Design review of a minibinder against a DUF3885 domain-containing protein

The target was a DUF3885 domain-containing protein from Eubacteriales, possibly a single domain of it. Its site combined strands bearing aromatic and aliphatic side chains with loops rich in charged residues.

Target sequence: MSSLEKFISEEFKLLKLYSREADNILTIELCDYLYTSDAQYIDKCYEKAMKIFECINYKEDELFIVANIYKEKDYNYKEKINIERYLKNKKVLKSLNCISTDGKDVDSSVVDENEYISHYYLSCKTKDLNYKKLILDLCKHDLGFKVKRMHDYFIINKNKKICFRMMDDRFVDLIFNDLEFDKEKWINIK

Starting binder, 66 residues: MTVIEKLREYAEKAKTANEEKRDVLHLKLNFAYRRYIDEKMDAGENTEEVREVIRVYREVRMIIRR

A model of the two together, with the target as the first chain:
């Protein structure tokens, strides 16, 4: 059993690396969409995502960083991951590992049975992560800016048992290990 | 089938899909777009076609999730 799977099963049981909607997940939209330029929109998304991230993840907190990649079983896919780009301390790459979630192990109404998700992960402290660059690139990639390779990122705080998930510029999902989390704390971040 | 046709097809299917199917269509839409864009960026291409694909993706992804 991988260290990530062991941690989830023992300490963060409500965390699923594929769920989009559940009672322990809060989705926060990053920006109201009536902006006149991409630059203004990106600045707003970045600022809000940064506030959320920094409320959770303190400098010395211990993290799992997970990059999710969707794959099809019959497709010959060249694997290119970008996680190294966001590390201040590249020595943490020694802990890079990979596990998979098969489509049959997920709700089959959500993920096709011929699809699977590769979860590339490592452990580091928040101070080892260039999270400012990561969040900015997540805001930009799908809008056509020159950012090569982007993944669906889960940043798991081992100390606080809160996961910051960001896939693109539109929203952040906060994943809690408790069904009775304080929604108003997070909804009111501006 | 072009990437634009694929993007529009997923978006059309999403209009009548239940919530679970829309989530799957969203992932498939994102996967198709990111593969195309990454290949074009590797080739150093910034053509009219690439810009149109970006515009279409930005339009159709709003149908699937808000």
């Amino acid at each position: 059993m991988s260290s990530l799977e062991k941690f989830i099963s023992e300490e963060f049981k409500l965390l699923k690396l594929y769920s989009r909607e559940a009672d322990n997940i809060l989705t926060i939209e990053l920006c109201d969409y009536l902006y006149t330029s991409d630059a203004q929109y990106i600045d707003k998304c970045y600022e809000k995502a940064m506030k959320i991230f920094e409320c959770i993840n303190y400098k010395e907190d211990e993290l799992f960083i997970v990059a999710n990649i969707y794959k099809e079983k019959d497709y010959n896919y060249k694997e290119k991951i970008n996680i190294e780009r966001y590390l201040k301390n590249k020595k943490v790459l020694k802990s890079l590992n990979c596990i998979s979630t098969d489509g049959k192990d997920v709700d089959s109404s959500v993920v096709d049975e011929n699809e699977y998700i590769s979860h590339y992960y490592l452990s580091c402290k928040t101070k080892d992560l260039n999270y400012k660059k990561l969040i900015l690139d997540l805001c930009k990639h799908d809008l056509g800016f020159k950012v090569k390779r982007m993944h669906d990122y889960f940043i798991i705080n081992k100390n606080k048992k809160i996961c910051f998930r960001m896939m693109d510029d539109r929203f952040v999902d906060l994943i809690f290990n408790d069904l009775e989390f304080d929604k108003e704390k997070w909804i009111n971040i501006k | 089938m072009t990437v634009i046709e694929k993007l529009r097809e997923y978006a059309e299917k999403a209009k009548t899909a239940n919530e679970e199917k829309r989530d799957v269509l969203h992932l498939k839409l994102n996967f198709a777009y990111r593969r195309y864009i990454d290949e074009k960026m590797d080739a150093g291409e910034n053509t009219e076609e690439v810009r149109e694909v970006i515009r279409v993706y930005r339009e159709v992804r709003m149908i699937i999730r808000r």

The binder's second helix ran from target E21 past Y70 and M167 to the loop spanning D142 to M150. Its third helix met that loop and target D169 and R170. All structures and outcomes described here were computed, and none was measured experimentally.

Introducing E20→I and R61→V weakened predicted binding. Binder E20 had hydrogen-bonded to target S109, and binder R61 had formed a salt bridge with target D169. The branched replacements relieved nearby like charges but only grazed the target. Either swap could have been responsible, and the starting design remained the running best.

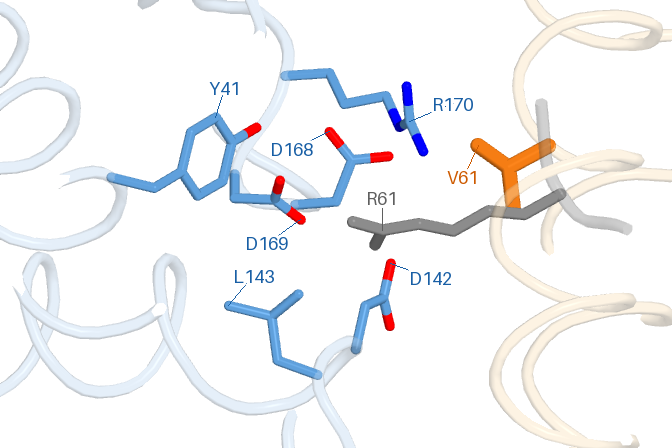
R61→V near target D168, D169 and R170, with the old side chain gray, the new one orange and target residues blue. In every panel, a dashed line is a polar contact in that particular model; the text counts only contacts that most of the models share.

Taken together, Y57→H and R61→Y appeared to favor binding in the model. Histidine rested against target D142 as tyrosine had. Binder Y61 gave up the bridge to target D169 but hydrogen-bonded to D168 and lay against R170 and F171. A neutral ring plausibly suited a neighboring arginine, though neither swap was isolated. Both were carried forward.

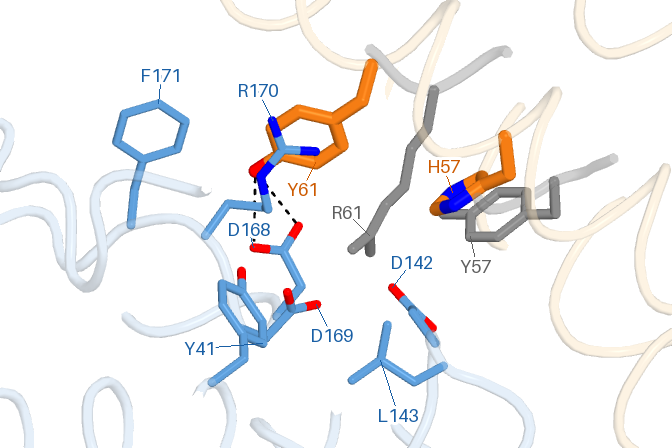
Y57→H and R61→Y with target D142, D168, R170 and F171.

With Y61→K, predicted binding went down sharply. Lysine formed salt bridges with target D142 and D168, but lost the ring's packing and put a positive charge beside target R170. The new ion pairs apparently could not replace a broad contact surface.

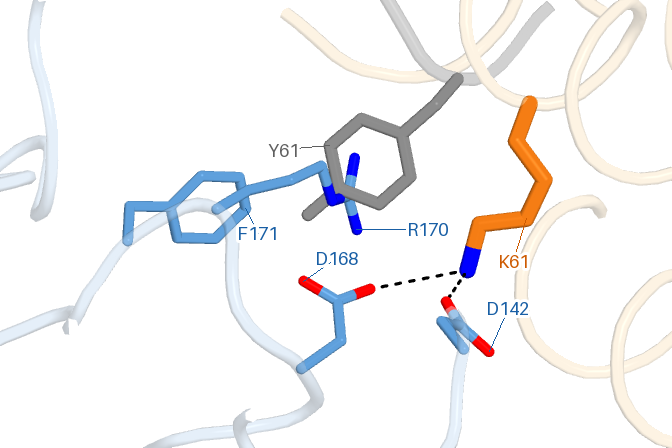
Y61→K with target D142, D168, R170 and F171.

Modelling D38→Q suggested poorer binding. Glutamine kept the hydrogen bond to the backbone of target R149 but lost contact with H141 and K148, and binder D42 lost its salt bridge to target K148. This basic loop probably preferred an acidic partner.

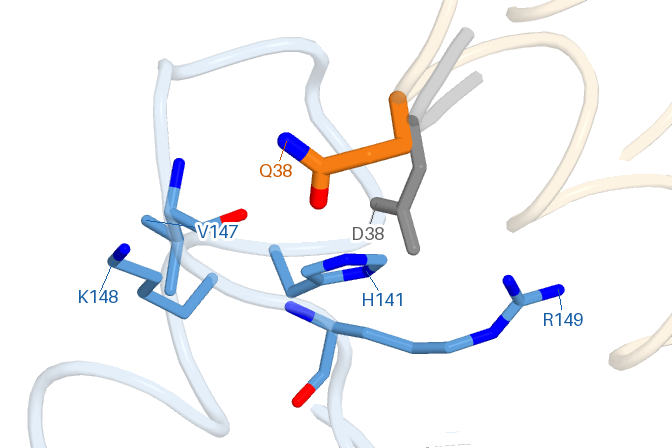
D38→Q with target H141, K148 and R149.

When E19→Q was introduced, predicted binding improved. Glutamine still lay against target E21, though the glutamate's hydrogen bonds to target S19 and the E21 backbone disappeared. Binder D23 gained hydrogen bonds to target S19 and the R20 backbone, and binder Y33 bonded to target D142. Removing a negative charge beside a target glutamate may have let the helix settle. The swap joined the running best.

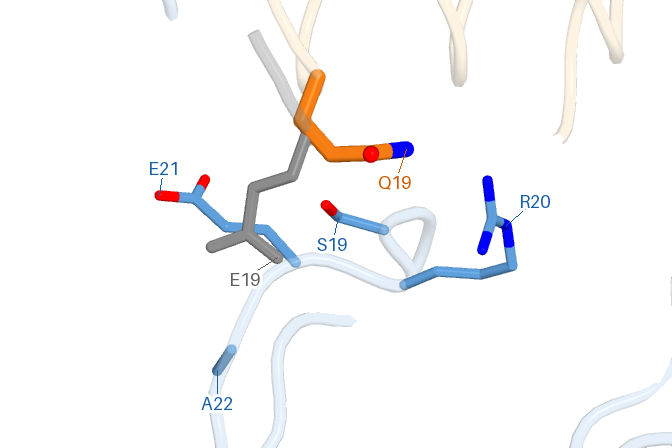
E19→Q with target S19, R20 and E21.

On its own, M41→Q appeared to strongly disfavor modelled binding. Methionine had nestled against target G144 and K146, whereas glutamine only brushed V147, and the binder shifted. A polar amide seemed a poor substitute for nonpolar packing against this loop.

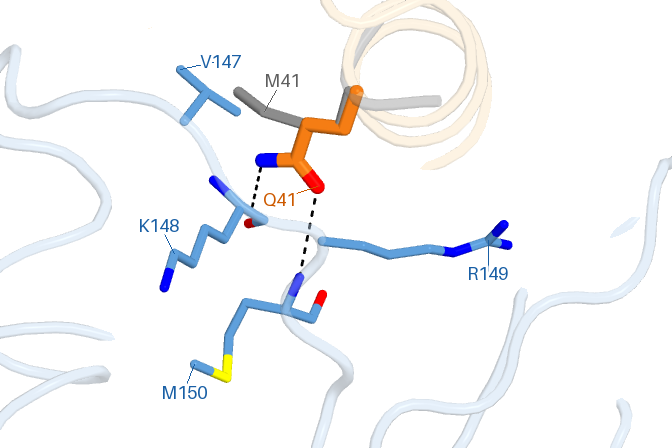
M41→Q near target V147, K148 and R149, with the old binder laid onto the new pose.

With F31→I and R58→Q, predicted binding fell steeply. Binder F31 had leaned on target Y70, while binder R58 had formed salt bridges with target D142 and D169 and lain against L143 and R170. The variant could not be placed reliably, so its contacts were unknown. Losing either the ring or the charge might have unseated it.

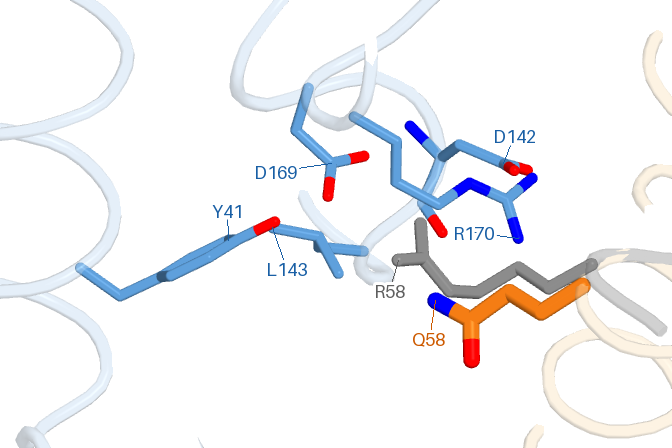
R58→Q near target D142, D169 and R170, with the variant laid onto the earlier design's pose.

Evaluating R35→L with D42→Q suggested much poorer binding in the model. Binder position 35 went from skimming target Y75 to skimming Y77. Binder Q42 lost the aspartate's salt bridge to target K148 and found no steady partner, and the pose moved. The lost bridge was conspicuous, but the pairing left its share of the damage unresolved.

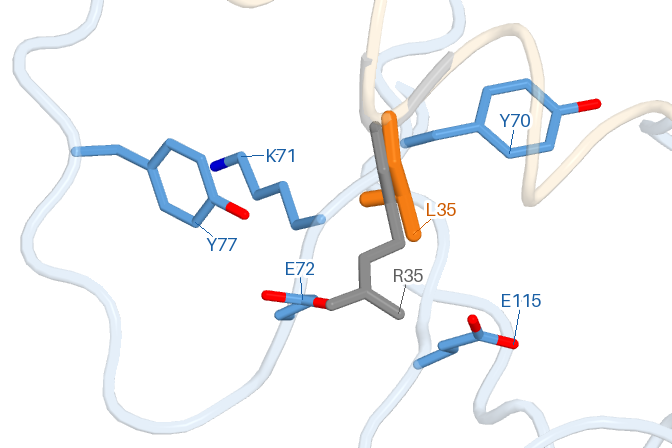
R35→L near target Y70, Y77 and E115, with the old binder laid onto the new pose.

Introducing L27→A and H57→F greatly weakened predicted binding. Binder L27 had sat against target I117 and D152, and binder H57 had hydrogen-bonded to target D142 in the running best. Alanine lacks leucine's reach and phenylalanine cannot make that bond, but no dependable structure emerged to show what followed.

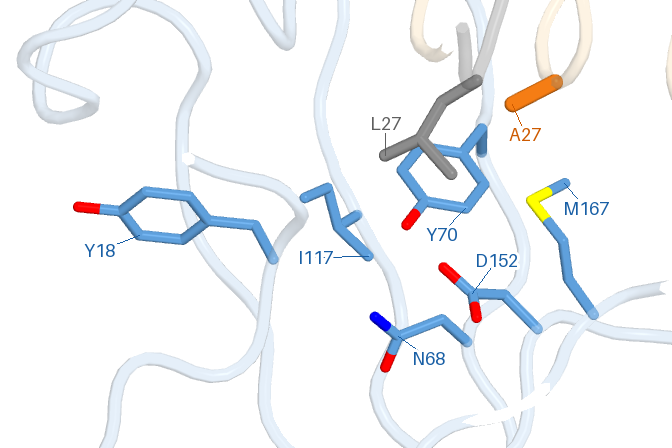
L27→A with target Y70, I117, D152 and M167.

As a pair, M41→Y and R58→N appeared to heavily disfavor computed binding. Tyrosine retained contact with target K146 but not G144. Asparagine touched only target L143, forfeiting the arginine's bridges to D142 and D169, and the binder moved. A short neutral residue seemed ill suited to that acidic patch, although the tyrosine may also have contributed.

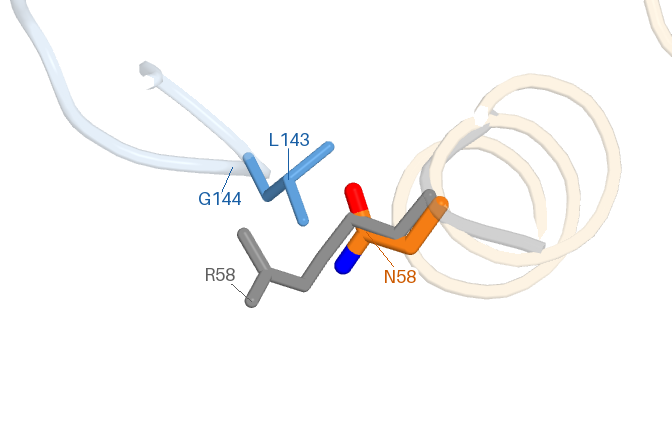
R58→N near target L143 and G144, with the old binder laid onto the new pose.

After F31→L and I64→Q, predicted binding dropped a long way. Leucine still met target Y70 and added M167, while binder position 64 had no lasting target contact before or after. The pose shifted and binder D23 let go of target S19, but the local contacts did not explain so large a loss.

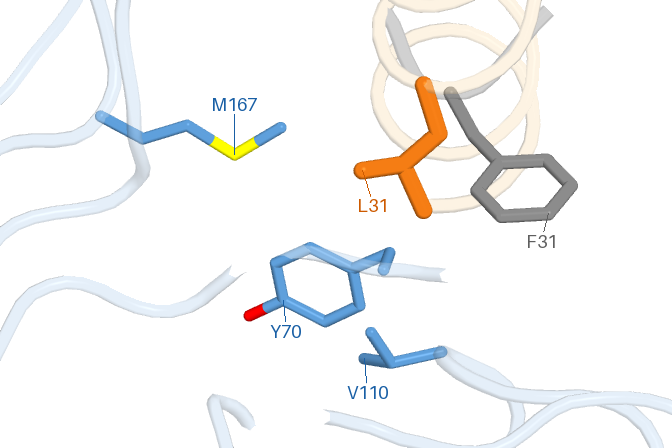
F31→L near target Y70, V110 and M167, with the old binder laid onto the new pose.

Modelling K21→Q with M62→D suggested far poorer binding. Binder position 21 lost its faint contact with target S109 and V110. At binder position 62, packing against target R170 and F171 gave way to a salt bridge with R170, and the binder was displaced. The nonpolar contact may have been worth more than the ion pair, though neither swap was tried alone.

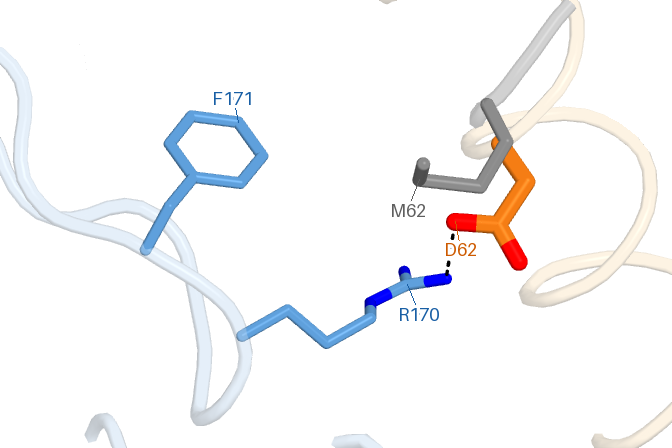
M62→D with target R170 and F171.

When M41→L and Y61→R were introduced, predicted binding stayed about the same. Leucine kept contact with target G144 but not K146. Binder Y61, which lay against target M167 in the running best, became an arginine bridging target D142, D168 and D169 and resting on R170 despite their like charges. Both swaps may have been tolerated, or their effects may have cancelled. Neither was kept.

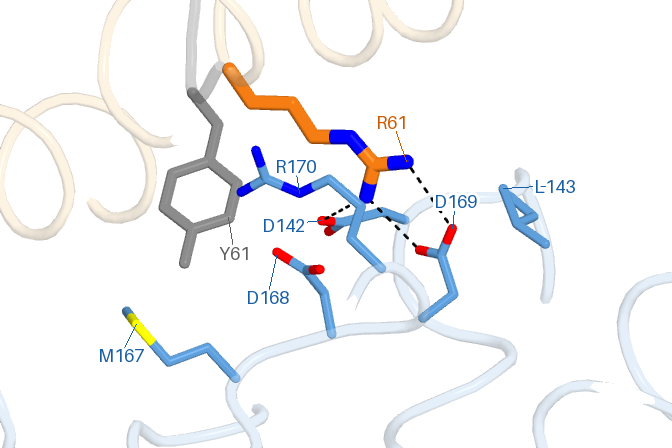
Y61→R with target D142, M167, D168, D169 and R170.

Together, Q19→P and D38→N appeared to strongly disfavor binding in the prediction. Proline still touched target E21, but binder D23 lost its hydrogen bonds to target S19 and R20. Asparagine scarcely reached target R149, losing the aspartate's backbone hydrogen bond and its contact with K148. This fitted a preference for an acid at binder position 38, though proline could also have disturbed the helix.

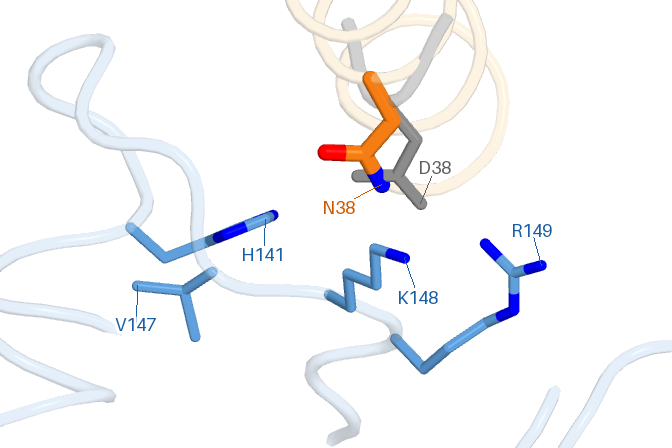
D38→N with target H141, K148 and R149.

With R35→A, predicted binding went down severely. Arginine had hardly touched target Y75, yet alanine settled against Y75 and Y77 as the binder shifted, and binder L27 lost target I117. The arginine's own contacts did not explain its importance; its length or charge may have helped orient the helix.

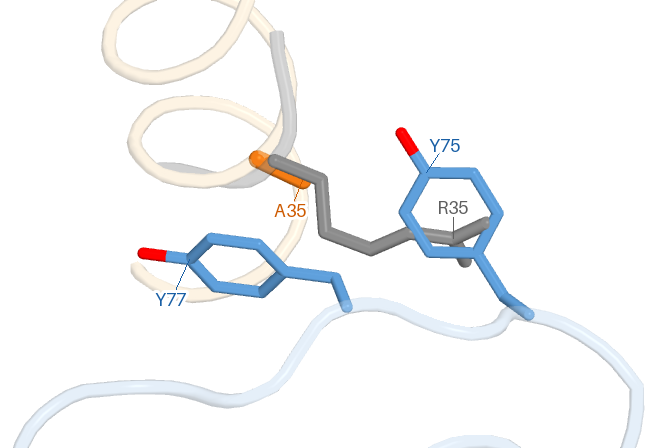
R35→A near target Y75 and Y77, with the old binder laid onto the new pose.

Modelling Y61→Q suggested much poorer binding. The ring's contact with target M167 vanished, glutamine found no stable partner, and the pose changed. The smaller amide seemingly offered neither tyrosine's surface nor arginine's reach and charge.

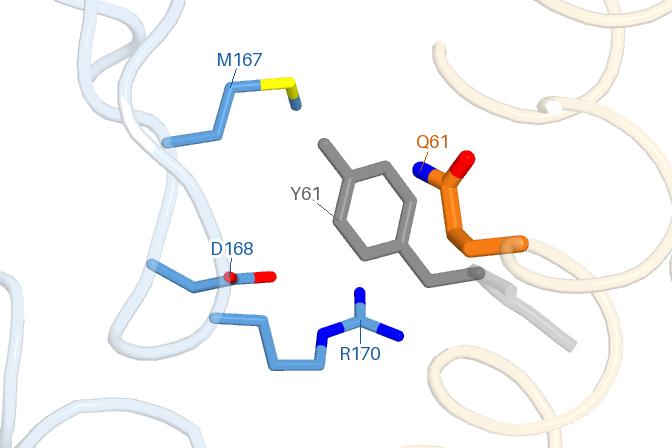
Y61→Q with target M167, D168 and R170.

The best design overall carried E19→Q, Y57→H and R61→Y. It was predicted to bind far better than the start, with a confidently modelled interface.

Final sequence: MTVIEKLREYAEKAKTANQEKRDVLHLKLNFAYRRYIDEKMDAGENTEEVREVIRVHREVYMIIRR

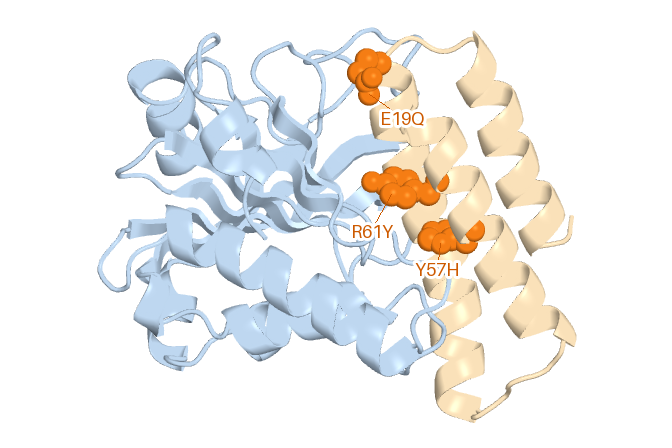
The final complex, with the target pale blue, the binder pale orange and side chains that differ from the start as orange spheres.

On the binder's second helix, the predictions favored neutral Q19 beside target E21, acidic D38 against target K148 and R149, a nonpolar residue such as methionine at 41 by target G144, and arginine retained at 35. On the third, they favored a large side chain with a flat end at 61, meaning tyrosine or possibly arginine, accompanied by H57 facing target D142.

Paired swaps gave less direct support for keeping binder L27 on target I117, aromatic binder F31 on target Y70, acidic binder D42 by target K148, basic binder R58 between target D142 and D169, and nonpolar binder M62 on target F171. The clearest things to avoid in the predictions were lysine or glutamine at binder position 61, glutamine at 38 or 41, and alanine at 35, where sparse contact had been a poor guide to importance.